# Shaping a minibinder against a Streptomyces monooxygenase

The starting design is a 91-residue helical minibinder against a monooxygenase from Streptomyces. All structures and outcomes here are computed predictions, untested by experiment.

Target sequence: MVVLISEFRLESESDGFRDVFEKTSEFFRAQPGYLKHLLARSLDDPLTQVAVSYWENNESVQRMGAQPEFQDVIGKLGEAARHISDTSTTVLSVKHSTLADSHAG

Starting binder: MSEEKKELIREVIEILKELLEKAEKVESDEEKKEFESEYKRFLEEMDKLFEKIDDGEYRILFNFFKLIDPLPEIKEAAKNLIKFFEKKLES

This is the structural model for those sequences.
Amino acid sequence: MVVLISEFRLESESDGFRDVFEKTSEFFRAQPGYLKHLLARSLDDPLTQVAVSYWENNESVQRMGAQPEFQDVIGKLGEAARHISDTSTTVLSVKHSTLADSHAG
Amino acid sequence: MSEEKKELIREVIEILKELLEKAEKVESDEEKKEFESEYKRFLEEMDKLFEKIDDGEYRILFNFFKLIDPLPEIKEAAKNLIKFFEKKLES
């Protein structure tokens, strides 16, 4: 399991970023290997927002990022976050997780 | 879009095309190691260009592009990014 973490530094507070997150999440959910997606705002710095997505493996993330639709989806993220002054993105391999014991339904 | 921004975008496209051409030619393990070193330089050059372009949309796209492994996925990602920027120059 891998975690894709994108940090965005906004120049001003914006509510529109949530809508773009939801559109990005719709695209991610359709991709093979997608597991989970969330958006968080820093309590210490309200201009910092972090998007976190969980994927089965790095290959799933690589294939998602290579999709032609990806540029349009992420491009709209940039347009809606008008005052992004800085961004960073990191992919992490999960060594251990205790969050999910799936129950077969 | 200003002519200065368009020229910077053309420079990005040229770097992406060179990256793709070199990626297509890799056959040996030695060539793979050389390409991975060149790939890092291509990313550093584009990073400076995107800093001058100063466009949030393009910066986000490039940040995700930097996550793509240099082989084999980078070839498809580069093709898609070239097409994206070529369309932007047409408008």

The binder's helix 3 lays I60, L61, F64 and L67 across a largely nonpolar surface, formed by the target's helical F70 and I74 and strand residues including L4, F8, T89 and V91. The following loop and helix 4 meet target Q62, A66 and Q71. Each variant adds binder mutations to the incumbent, the best design so far, and is compared with it.

## 1. Around the loop

What happens with N63Q+I68A+E73D?

The variant ranks worse, with no reliable placement on the target. Loop residue I68 rested against target Q62 and G65, E73 in helix 4 touched Q62, and N63 in helix 3 only grazed the strand. Shortening I68 and E73 may withdraw support around Q62. The starting design stays.

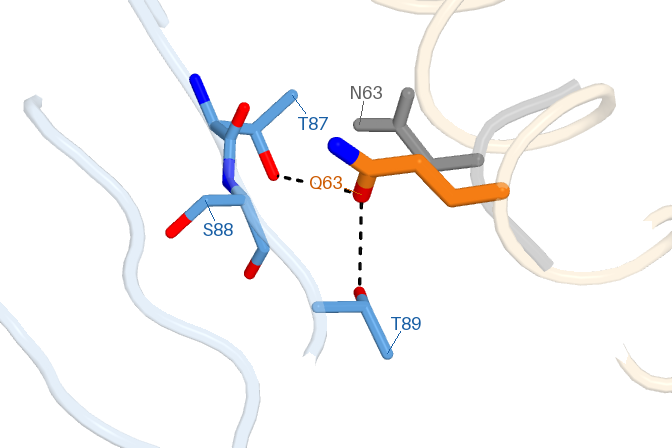
N63Q near target T87, S88 and T89, with the old side chain gray, the new one orange and target residues blue. In every panel, a dashed line is a polar contact in that particular model; the discussion ignores those that don't recur across predictions.

## 2. An aromatic in helix 4

How does R59Q+D69Q+E73Y fare?

The modelled interface improves, and all three mutations carry forward. Where E73 touched only target Q62, Y73 lies across E59, Q62, R63 and A66 and hydrogen-bonds to E59. Q69 keeps the loop's hydrogen bond to Q62, while binder position 59 makes no lasting contact. The tyrosine is the likeliest contributor, offering a broad ring and a hydroxyl in place of a negative charge.

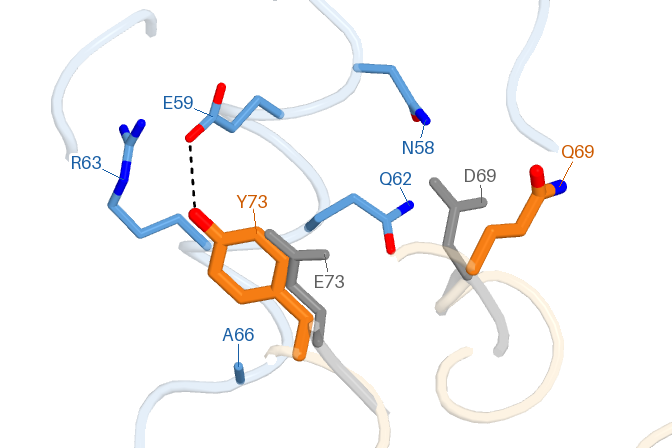
E73Y and D69Q beside target E59, Q62, R63 and A66.

## 3. Leucine at the center

What comes of D47R+F64L+N80I?

It ranks far worse and is dropped, yielding no dependable complex. F64 had contacted target L4, F70, I74 and T89, a span leucine may not fill. Isoleucine cannot reproduce the hydrogen bond from N80, in helix 4, to the backbone of target A66. D47, in helix 2, had no regular partner.

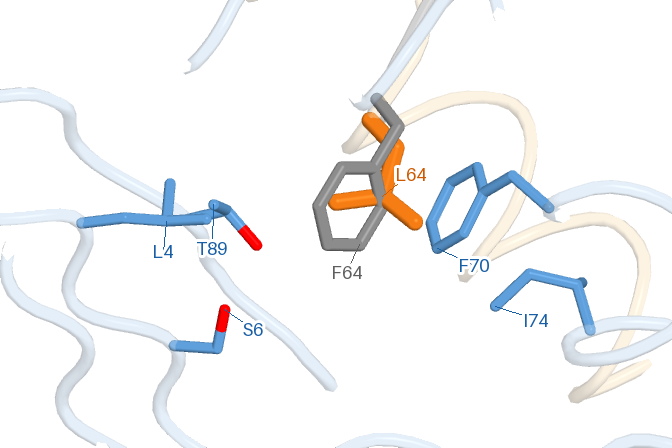
F64L among target L4, F70, I74 and T89.

## 4. Similar side chains

Does D47E+E57Q+I60L change the picture?

The ranking is essentially unchanged, so the incumbent stays. In helix 3, Q57 removes a negative charge near target E79 and hydrogen-bonds to the G75 backbone. L60 keeps target F8 and I74 but loses H83, and E47 remains uninvolved. These effects may be small or may cancel.

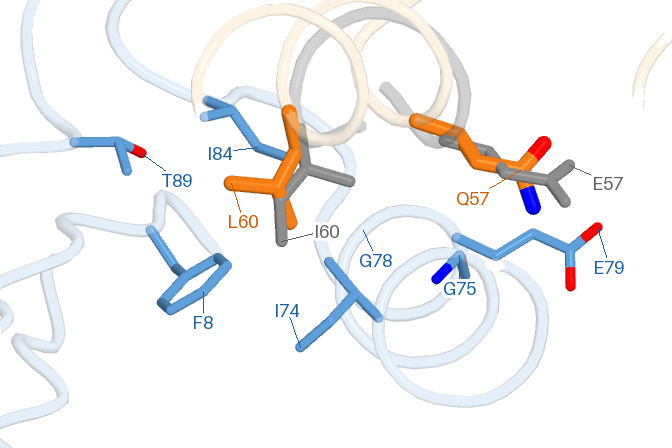
I60L and E57Q near target F8, I74, G75 and E79.

## 5. Exchanging polar and aromatic residues

What does F64N+N80Y+K88I do?

The predicted effect is strongly negative, and the variant is discarded without a credible binding position. Asparagine puts a small polar group where F64 met nonpolar target residues, while tyrosine adds bulk where N80 bonded to target A66. Either could be responsible; K88, in helix 4, had no persistent contact.

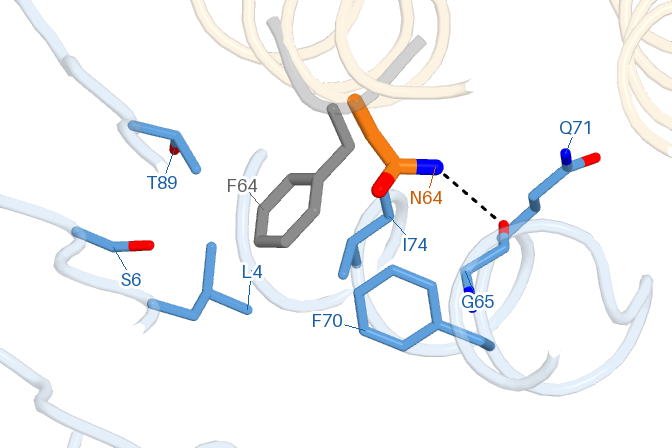
F64N facing target L4, F70, I74 and T89.

## 6. Methionine and aspartate

Where does L67M+N80D land?

Far below the incumbent, which remains. The model cannot place this binder with confidence. Methionine retains the nonpolar character that L67 offered target T89, T90 and V91. Aspartate resembles N80 in shape but cannot donate a side-chain hydrogen bond to a backbone carbonyl, making it the likelier culprit.

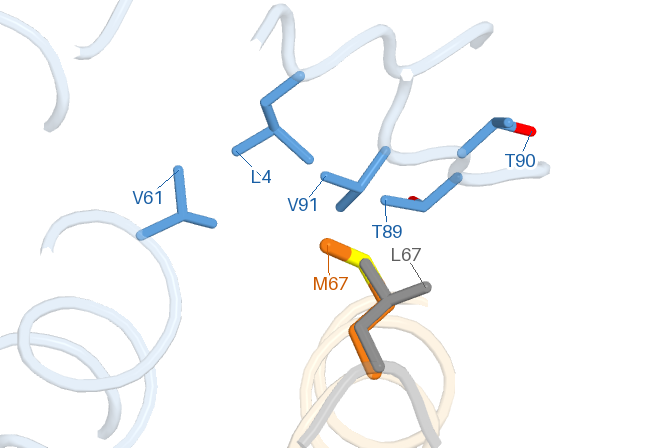
L67M beside target L4, T89, T90 and V91.

## 7. Moving a tyrosine

How does E57Y+Y73E+N80L compare?

It underperforms heavily in silico and is set aside, with no settled arrangement. Y57 removes the like-charge pairing with target E79. However, position 73 reverts to an acid where tyrosine bonded to target E59, and leucine cannot replace N80's bond to A66. Those losses plausibly dominate.

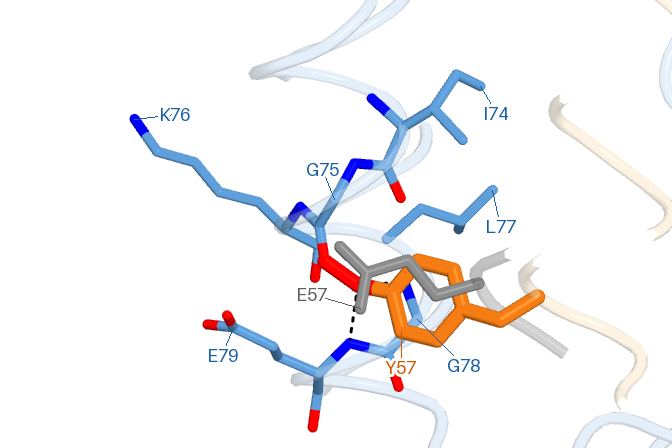
E57Y near target I74, G75, G78 and E79.

## 8. Larger residues along helix 4

What follows from E76F+N80Q+L81F?

The variant is predicted to bind far worse and is not kept; its placement is uncertain. E76 and L81 only brushed target A66 and Q71, respectively, and rings may not fit there. Glutamine preserves N80's amide, but its extra length could misalign the bond to A66.

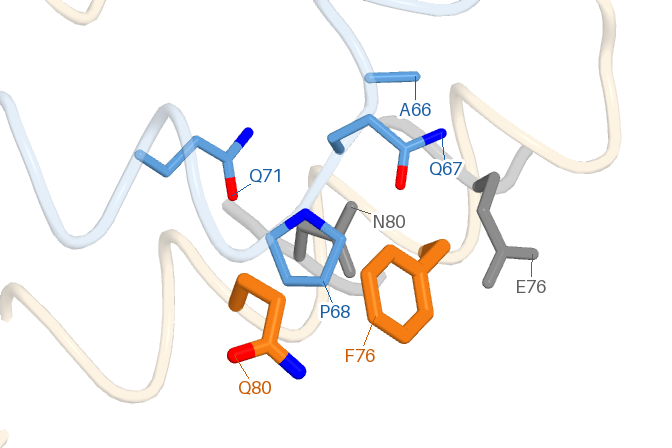
N80Q and E76F near target A66, P68 and Q71.

## 9. A pair of threonines

What is the effect of Q59T+Y73T?

The ranking falls steeply, no trustworthy complex emerges, and the incumbent stands. Binder Q59 had no stable contact, which points toward the loss of Y73. Threonine has a hydroxyl too, but is probably too short to reach target E59 or cover Q62, R63 and A66.

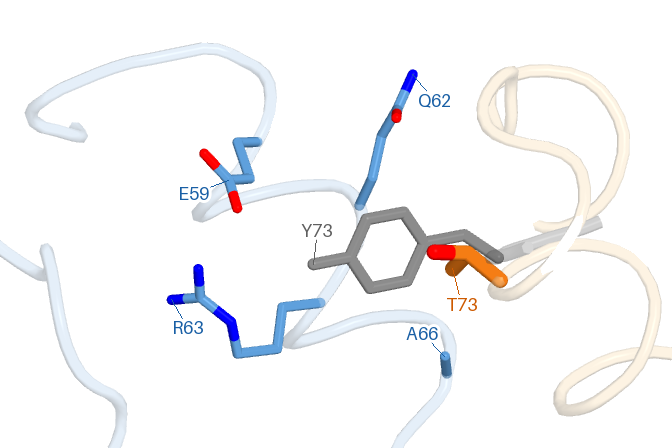
Y73T facing target E59, Q62, R63 and A66.

## 10. Along helix 3

How does the interface respond to E57Y+N63T+L67H?

It deteriorates in the model, so the variant is dropped. Y57 reaches target G78 and I84. T63 touches T89 but gives up the hydrogen bond N63 makes to target H83 in the incumbent. H67 retains V91 while losing T89 and T90, and its polar ring may suit this patch poorly.

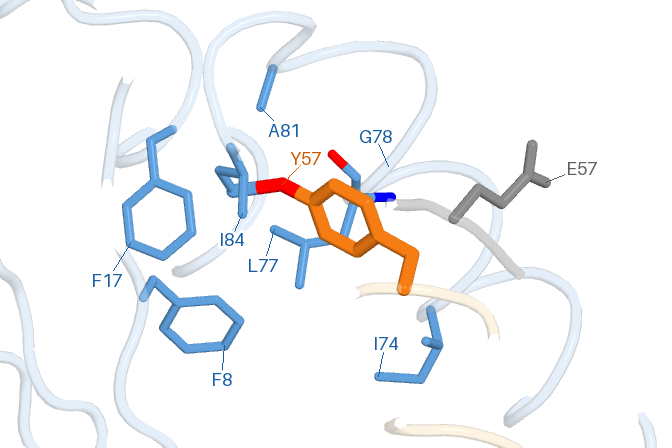
E57Y near target L77, G78 and I84.

## 11. Rings on neighboring helices

What about E57Y+E76W+N80Q?

This ranks far worse and is rejected, lacking a convincing bound structure. Rings replace glutamates beside target E79 and A66, and the amide at binder position 80 is lengthened again. Every N80 replacement so far accompanies a large decline, which implicates that position, although it never changes alone.

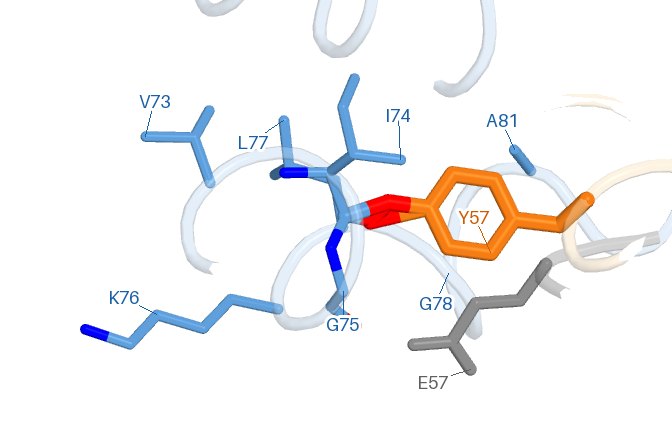
E57Y beside target I74, G75 and G78.

## 12. An amide and aliphatic side chains

How does E57Q+L67I+F85L perform?

It outperforms the incumbent in silico and replaces it. Q57 touches target G78 and E79 without charge repulsion. I67 loses T89 and T90 but keeps V91 and the backbone hydrogen bond with Q62; L85, in helix 4, stays off the interface. Binder N63 now bonds to the target T87 backbone, and N80 adds P68 and Q71. Since E57Q appeared in variant 4 without a net gain, charge relief may be only part of the explanation.

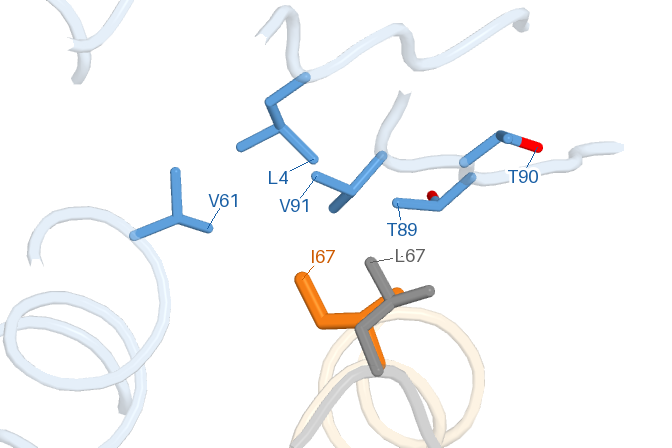
L67I against target L4, T89 and V91.

## 13. Histidines and a tryptophan

What results from D55W+Q57H+I67H?

The predicted effect is strongly negative, and the incumbent holds. H57 keeps the same partners, loop residue W55 finds none, and H67 even gains a hydrogen bond to the target T89 backbone. Meanwhile, binder F64 leaves target I74 for V61, M64 and G65. That shift may cost more than the bond adds, though the contacts do not clearly explain so large a decline.

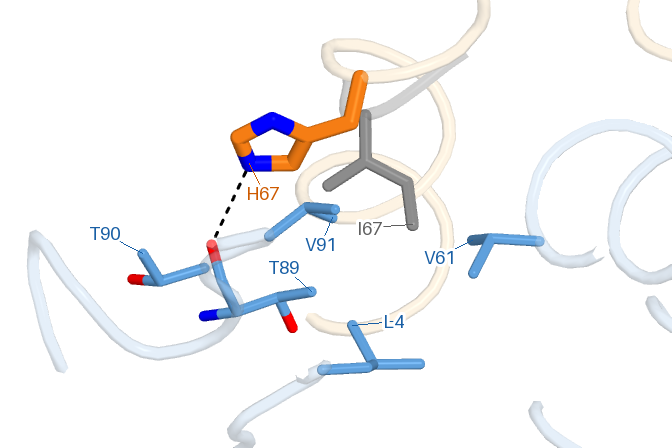
I67H beside target L4, T89 and V91.

## 14. An acid and a hydroxyl

What does N63E+F84Y bring?

The variant is predicted to bind better and becomes the incumbent. E63 lies along target T87 and S88, hydrogen-bonding to the backbone of T89 instead of T87. A carboxylate is well suited to accepting a bond from an exposed strand edge. Y84, in helix 4, keeps phenylalanine's contacts with Q71 and G75, and target L4 passes from binder F64 to I67. E63 shows the clearer change, but neither mutation is tested alone.

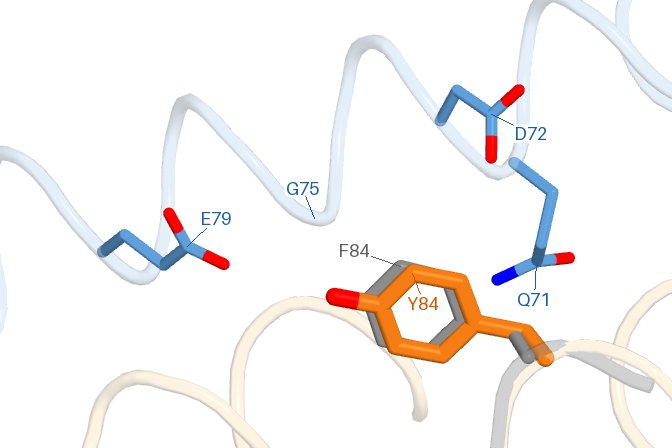
F84Y near target Q71, G75 and E79.

## 15. An aliphatic face

How does I60L+E63I+F64I turn out?

It ranks worse and is not retained. L60 extends from target L77 to F8, I74, G78 and H83, but I63 forfeits the hydrogen bond to T89, and I64 loses F8 and T89. Broader packing at position 60 apparently cannot make up for losing the ring and the polar anchor.

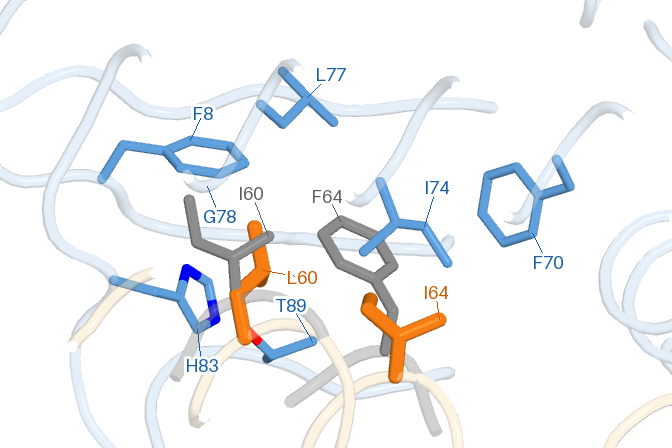
I60L and F64I among target F8, F70, I74, L77 and T89.

## 16. Changing polarity

What happens under L20K+E63Q+Y73L?

The modelled interface deteriorates, leaving the incumbent in place. Q63 merely skims the strand, without the bond to target T89. L73 keeps Q62 and A66 but loses E59 and R63, suggesting that nonpolar bulk cannot stand in for tyrosine. K20 does not contact the target, though a charge there could disturb helix 1.

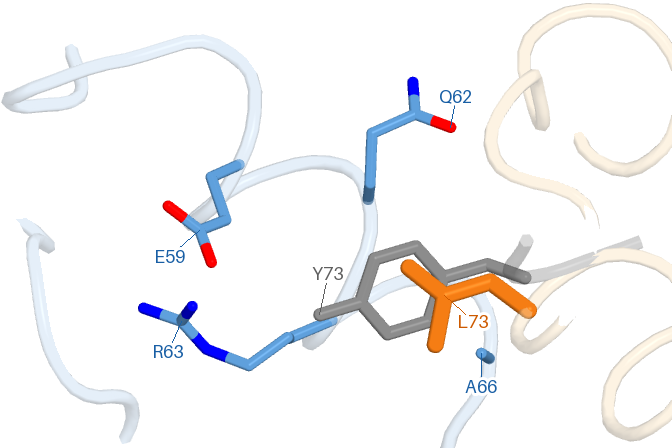
Y73L opposite target E59, Q62, R63 and A66.

## 17. A pair of arginines

What difference does Q59R+K88R make?

Hardly any in the ranking, and neither mutation is adopted. R59, in helix 3, rests against target T87, which glutamine only grazed. R88 preserves the salt bridge that K88 makes to target E79 in the incumbent, so either positive side chain appears to serve.

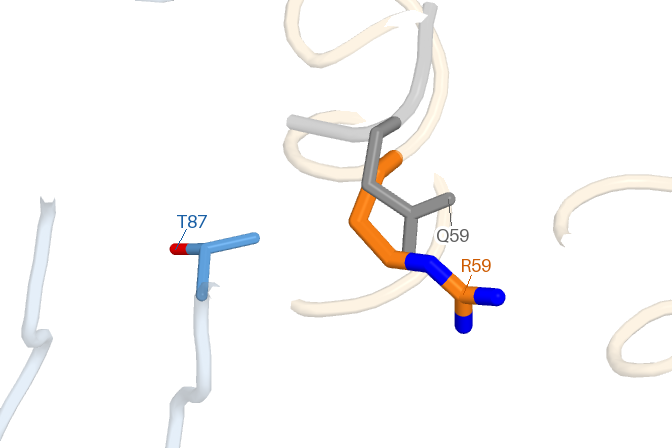
Q59R beside target T87.

## 18. Polar groups in helix 4

How does A77N+L81Y rank?

Far worse, so it is discarded. N77 adds a hydrogen bond to the target A66 backbone, where alanine made only glancing contact. Yet Y81 and N80 lose their packing against target Q71, and E63 loses its bond to T89. The larger side chains may nudge the binder out of position.

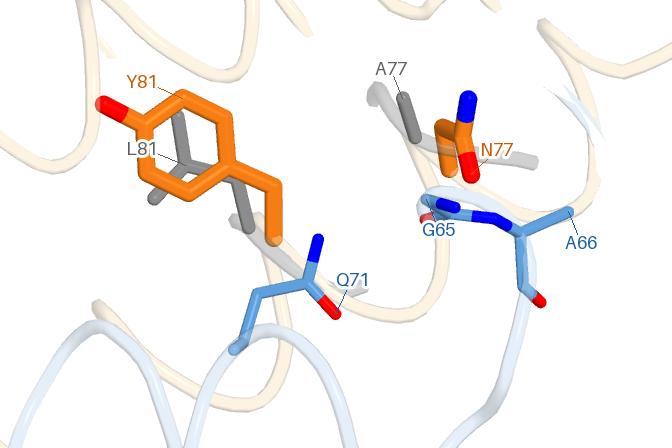
A77N and L81Y near target G65, A66 and Q71.

## What the target wants

The best design overall is variant 14, which ranks far better than the start and has a confidently predicted interface. It carries E57Q+R59Q+N63E+L67I+D69Q+E73Y+F84Y+F85L.

Final binder: MSEEKKELIREVIEILKELLEKAEKVESDEEKKEFESEYKRFLEEMDKLFEKIDDGQYQILFEFFKIIQPLPYIKEAAKNLIKYLEKKLES

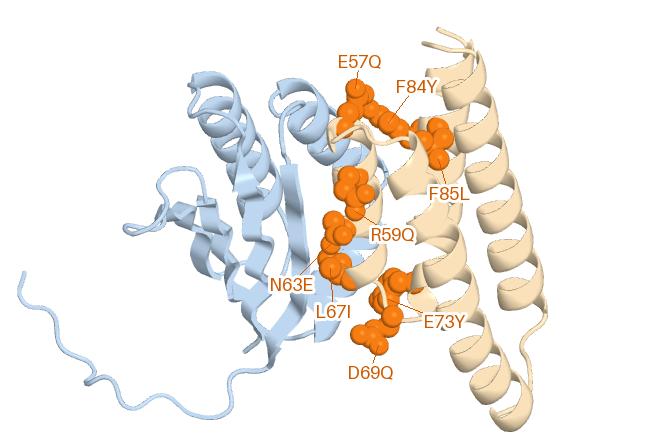
The final complex, with the target pale blue, the binder pale orange and side chains that differ from the start as orange spheres.

Because mutations always come in groups, preferences at single positions are inferences. The predictions favor a nonpolar center on the binder: F64 against target F8, F70, I74 and T89, flanked by aliphatic I60, L61 and I67, with I68 on target G65.

Around it, they favor well-placed polar groups. Binder Y73 covers the helix at target Q62 and bonds to E59, the short amide of N80 meets the A66 backbone, and the acid of E63 meets the T89 backbone. Binder residues 67 and 69 form backbone hydrogen bonds with target Q62, while L81 and aromatic Y84 rest on Q71. Near target E79, neutral Q57 and a positive residue at 88 fit well.

The predictions argue against replacing N80 or Y73, shrinking F64, putting histidine at 67, or enlarging positions 77 and 81 together. An added hydrogen bond seems to be worth little when the existing packing shifts with it.